Designing a minibinder for Biopolymer transporter Tol

The target is Biopolymer transporter Tol.

Target sequence: MRRALLTLAALLGVTAGAAPLPSRAVLSGECCPGAVWTPDSRALLFLDGAPARATTGIYQVPATGGTVTRRFSSVAFFSPALKWAVRPSAGEATTLERLADGRRFTLPTYGASVTWTAAETRLAYARSDTSGNFDRRVTRVFVADVFGLPRLVATLPGGSIHGWLDDTTLLLSGKASAGARDRDLFTLNTRSGARRILRTALGFRSVAVSPGGRQVAYTIAFDSAARNGLWVQGAAGGAPRELSTFGSYRWRDATRLLLIPLSTSGGPHTLRQYDVSTNAWKTLGDLGDQVRLADWSVSPDGRLLNYLSARDGNVRVLTLP

Starting binder sequence: MWKDLTKEEKKEAIKKNKKKFQGVLNDDIDVDKLPEKQLEEIFYLAAGDSEDEQEEMFEILKE

Predicted complex (target, then binder):
């Protein structure tokens, strides 16, 4: 009789394995793929397609939820720091508009996909032969200062731009010659032309440069058992390290990579973290849900994660431990 | 296009290429028992984030 109240699951709040990661729905009703963080980590931007939007535009919702507002009345590819709007334009060109003062310049390539330096004072873009298969496609890589003229810096069979390591150095991949089987993943100093080969393999997929440009993550597939997998490597060179688990991944900060492992059972996704500085893994928790088609990202400050829920189609936000 | 395949066509494409997935998929996975969601996850994670990467992967799987 002095035997207290029985409390079942609540008193046993200890979880075996991965702890639950609580999340908050910030957009509902099958809204909205491809949400991206504002540079201050306080809000998500998304294109219309959310329920209740009457007018096309780029909308914003606070990371904590709340009122959706229209951030930009016209659609463009906005730069990550929101300094530039990029649009295809007449004359087989692309127009770049600086938002602070409306000043504009053009690139002589229709609808260029622009890769920005962190300061958004320089850019890279590619022109590729669109005929034939991807393996034979020749990619020409251009760089430009803002308001400057573009300059060709590389011609790469099977080539791709993966990002800037700093204001001067690009990460690229491509074949050394048209007849090569393998591609090189390499750095290019765009001032000196100096190159450093990081890795050679059949191809490099989902290549991601860490904040600060010191680490690179990439996937090799369809090569060989020894080369296939998810890899991390220093951008200055050195031995690549294979990660033991395959999945989708995003850099949290300069040294920590977040990973959502592939779910072969159809069960809920877990969130793991790999620290390159310690070579250590940590399981951050269980989503209790699946991420729809790798639609997730990390806030610039590394504190928040958004994902598109496979269960309910809502955009959800959680705080990273 | 991958999105235009039926579930059975997606299974067949992955099964035909199972050796090429070594290091990405466990060798003991039974592709015939995977729900379509998992076939999707396998394809898009192996292919990459861009439409070009996804088209390239689809062409590899068709051979």

All structures and outcomes here are computed predictions, plausible but untested by experiment.

1. Q38Y puts an aromatic ring in the binder's second helix, where the glutamine rests against target G266. The mutation is predicted to destabilize the complex, so the starting design remains the current lead. The model cannot settle on a reliable pose for this mutant. Tyrosine may be too bulky here, but there are no dependable contacts to confirm that.

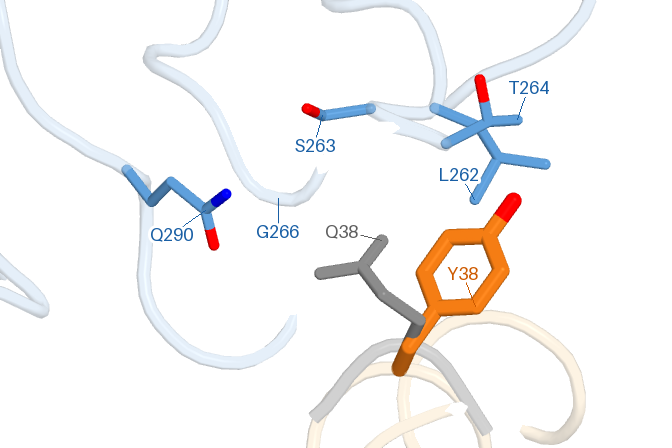
Q38Y near target L262, S263, T264 and G266, with the old side chain in gray, the new one in orange and target residues in blue. Throughout, dashed lines are the polar contacts of just the one model drawn; the text follows the consensus of the predictions, so the two can differ.

2. E41D shortens a helix 2 glutamate that lies against target L262 and hydrogen bonds to H269 and the backbone of S263. Predicted binding is about the same, and the mutation is not kept. The aspartate only grazes target L262, H269 and L293, and binder M57 loses touch with target R205. A new hydrogen bond from binder K37 to target Q290 may offset these losses.

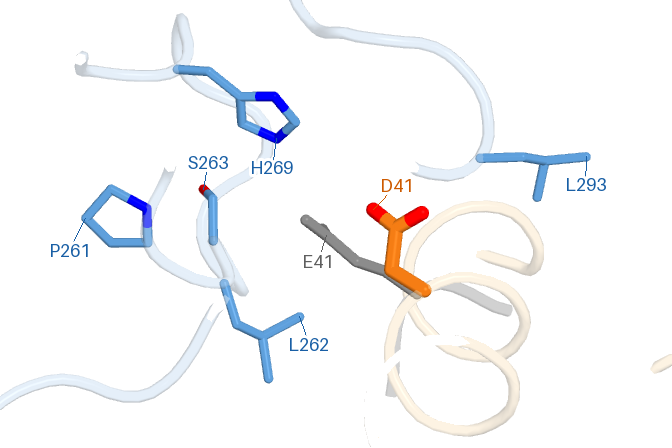
E41D beside target L262, S263, H269 and L293.

3. Q22M changes a binder loop residue that touches target A225 and hydrogen bonds through its backbone to N228. The mutant is level by the score, so the current lead stays. Methionine keeps both interactions, probably because a backbone bond and a contact with alanine have little need of glutamine's amide.

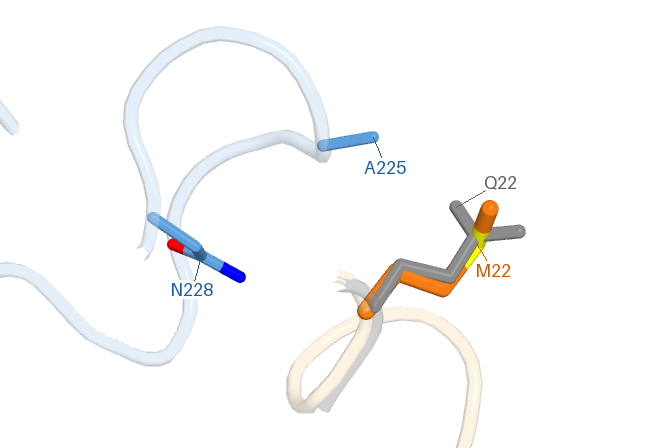
Q22M with target A225 and N228.

4. E53S removes a charge from helix 3, where the glutamate hydrogen bonds to the backbone of target S206 and uses its own backbone to bond with R205. The predicted stability of the complex hardly moves, and E53 is retained. Serine preserves the R205 bond but gives up the one to S206, which suggests that the latter adds little.

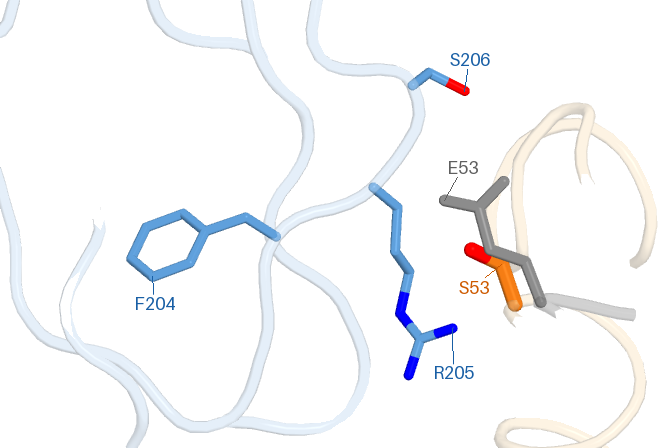
E53S alongside target F204, R205 and S206.

5. V24L enlarges a binder loop residue that touches target F246. This mutant is predicted to bind more tightly and becomes the current lead. Leucine still meets F246 and also reaches target A221, N228 and G229. Binder L25 and E59 pick up contacts with target F246 and F134, respectively, while binder I29 and M57 lose theirs with T264 and R205. The longer hydrophobic side chain likely fills space that valine leaves empty.

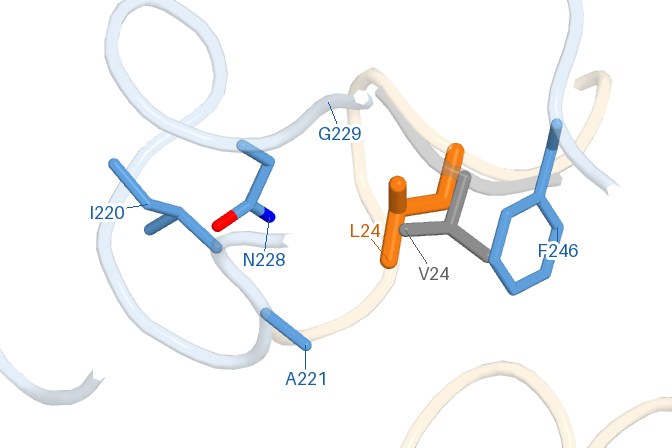
V24L among target A221, N228, G229 and F246.

6. K20R swaps one positive side chain for another in helix 1. In the current lead, the lysine leans on target F222, and its backbone hydrogen bonds to N228 and to the backbone of F222. Predicted binding is essentially unchanged, so lysine stays. Arginine reproduces all these contacts, as might be expected where the hydrogen bonds come from the main chain.

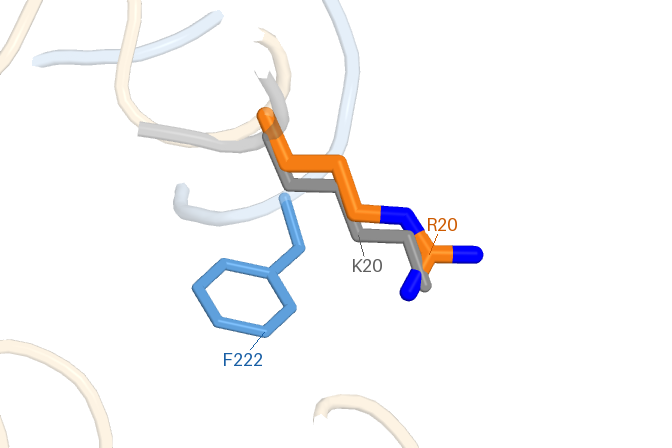
K20R next to target F222.

7. Q38T places a small, branched residue where glutamine now hydrogen bonds to the backbone of target S263. The mutation is predicted to stabilize the complex and is carried forward. Threonine keeps that bond and settles against target T264, while binder I29 regains T264 and binder K37 meets target G266. A compact polar residue probably fits this target loop more snugly than glutamine or the much larger tyrosine.

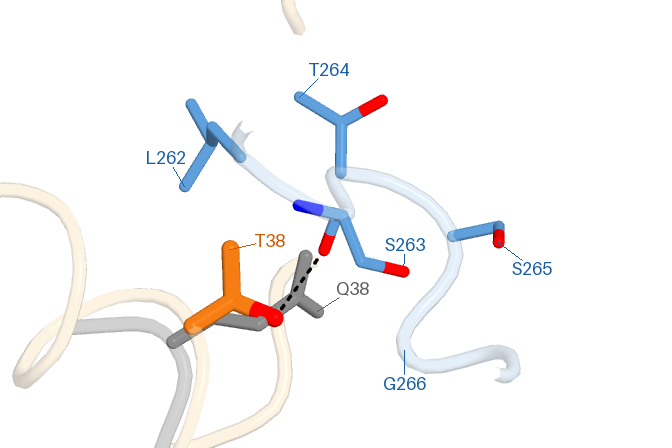
Q38T by the target stretch from L262 to G266.

8. I60M replaces a helix 3 isoleucine that sits against target F222. The result is superior by the score and takes over as the current lead. Methionine has the same partner, so the contacts alone do not explain the gain. Its flexible, unbranched chain may conform better to the aromatic ring.

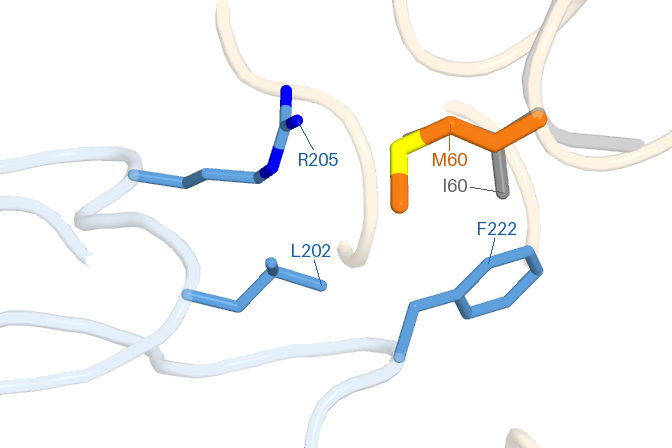
I60M with target L202, R205 and F222.

9. K20L, Q22F and E56F make a set of polar binder positions hydrophobic. K20 and Q22 touch target F222 and A225, respectively, and both bond to N228 through their backbones. E56, in helix 3, contacts target F134 and forms salt bridges with R183 and R205. The mutant is predicted to bind far more weakly and is dropped. Positions 20 and 22 keep their partners, whereas F56 lies against target F134 and D135 with no salt bridges. Leaving the arginines without their acidic partner is the likeliest cause, although E56F is not tested alone and binder L24 and L25 also lose some contact.

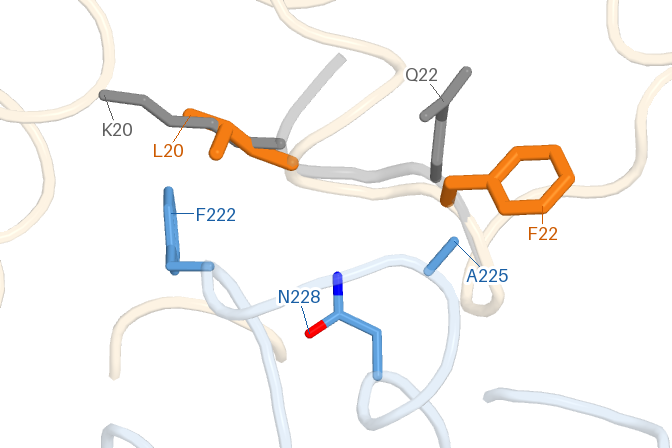
Q22F and K20L near target F222, A225 and N228.

10. N26P, E40D and Y44L alter the binder's loop and second helix. N26 has no lasting contact with the target, E40 only brushes target L293, and Y44 rests against it. Together the mutations are predicted to stabilize the complex, and all three enter the current lead. P26 and D40 engage the target no more than their predecessors, but L44 touches both L293 and A294. Leucine may suit this aliphatic patch better than tyrosine, and proline may stiffen the loop, but their contributions cannot be separated.

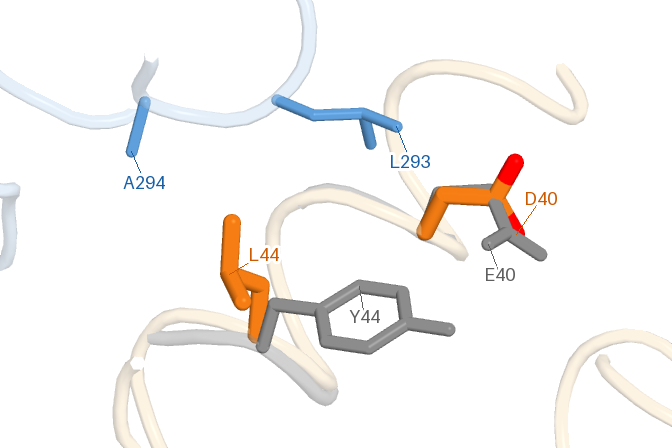
Y44L and E40D beside target L293 and A294.

11. N17W, D52M and L61M change binder residues that face aromatic rings. N17 in helix 1 and L61 in helix 3 contact target F222, while D52 in helix 3 contacts target F134. By the score this mutant is far inferior, and the current lead stands. Each new residue keeps its predecessor's partner, so the contacts offer no clear explanation. Crowding around F222 is one possibility, and the loss of negative charge near the target's arginines is another.

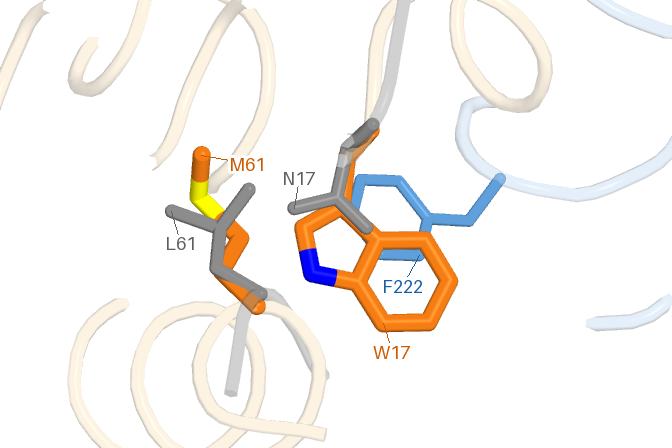
L61M and N17W around target F222.

12. L24V, P35T and L44Y restore two starting residues and replace a binder loop proline. L24 touches target A221, N228, G229 and F246, P35 skims G266, and L44 meets L293 and A294. Weaker binding is predicted, so none of the changes is kept. V24 reaches only N228 and F246, T35 makes no stable contact, and Y44 scarcely meets L293. Binder E56 also ends up near the similarly charged target D135. Thinner hydrophobic packing is a plausible cause that agrees with mutants 5 and 10, though no single mutation can be blamed.

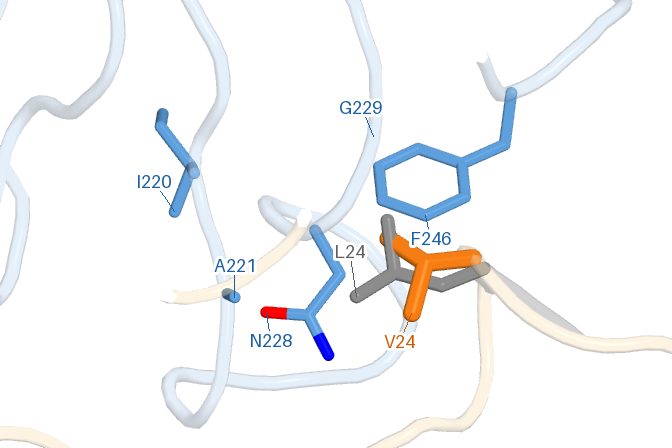
L24V among target A221, N228, G229 and F246.

13. N17S, A46Q and E55S make a change in each binder helix. N17 contacts target F222, E55 contacts F134, and A46 sits just within reach of R205, A221 and F246. The combination is predicted to destabilize the complex severely and is set aside. S17 makes only slight contact with F222, S55 stays on F134, and Q46 presses against A221 and F246. The hydrogen bonds from binder A47 to target R205 and from binder E53 to target S206 disappear. Glutamine may wedge the surfaces apart where alanine fits, but the serines could share responsibility.

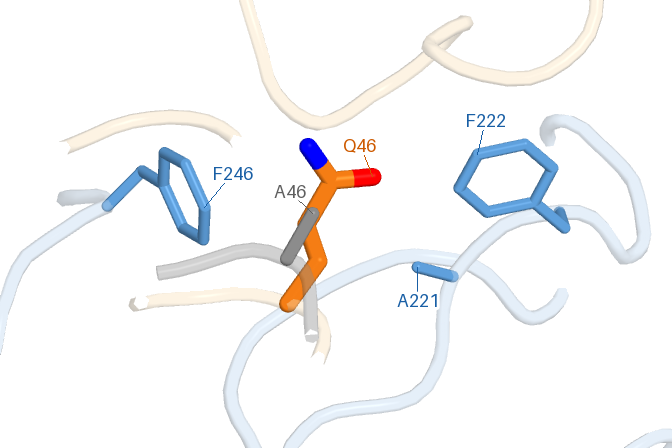
A46Q with target A221, F222 and F246.

14. E41S trims the helix 2 glutamate, which in the current lead touches target L262 and hydrogen bonds to H269. The mutant is predicted to bind more weakly, so E41 stays. Serine hardly reaches L262 and loses the H269 bond, while binder T38 loses its bond to the backbone of target S263. Since aspartate also gives up direct contacts but is tolerated in the starting design, negative charge may matter here more than reach.

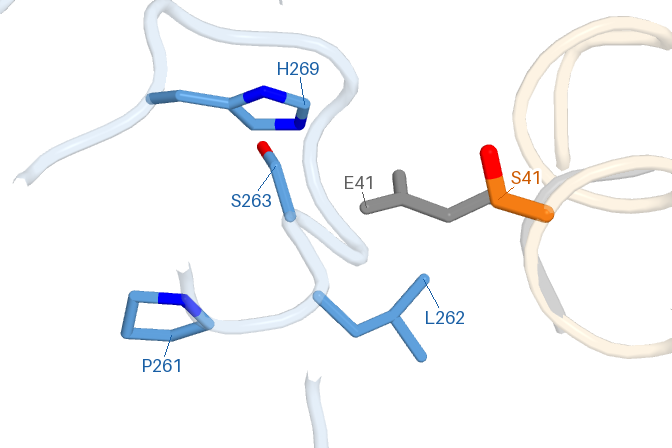
E41S beside target P261, L262, S263 and H269.

The best design overall is mutant 10, which carries V24L, N26P, Q38T, E40D, Y44L and I60M. It is far superior to the starting design by the score, and its interface is modelled with confidence.

Final binder sequence: MWKDLTKEEKKEAIKKNKKKFQGLLPDDIDVDKLPEKTLDEIFLLAAGDSEDEQEEMFEMLKE

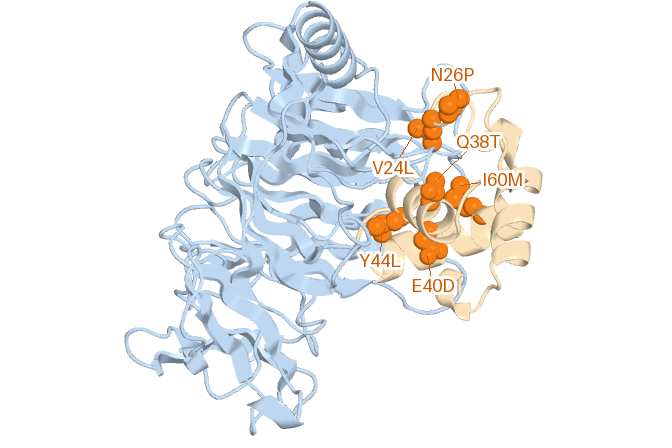
The final complex, with the target in pale blue, the binder in pale orange and side chains that differ from the start as orange spheres.

The predictions favor a binder that covers this target's hydrophobic patches with side chains of well-matched size. Target F246 takes binder L24, L25 and L45, with leucine preferred to valine at 24. Target F222 is surrounded by binder N17, K20, F21, M57, M60 and L61, with methionine preferred to isoleucine at 60. Binder I42 and L45 cover target L262, and L44, favored as part of a group of mutations, covers L293 and A294.

Among the polar positions, the model favors a compact threonine at 38 to bond with the backbone of target S263, and an acidic residue at 41 near target H269. It also appears to favor glutamate at 56, paired with target R183 and R205. Binder positions 20, 22 and 53 hydrogen bond through their backbones and tolerate the single substitutions tried.

The predictions argue against tyrosine at 38 and serine at 41. Less certainly, because these changes are only tested in combination, they also discourage removing the acids at 52, 55 and 56, enlarging A46, or replacing N17 and L61 beside target F222.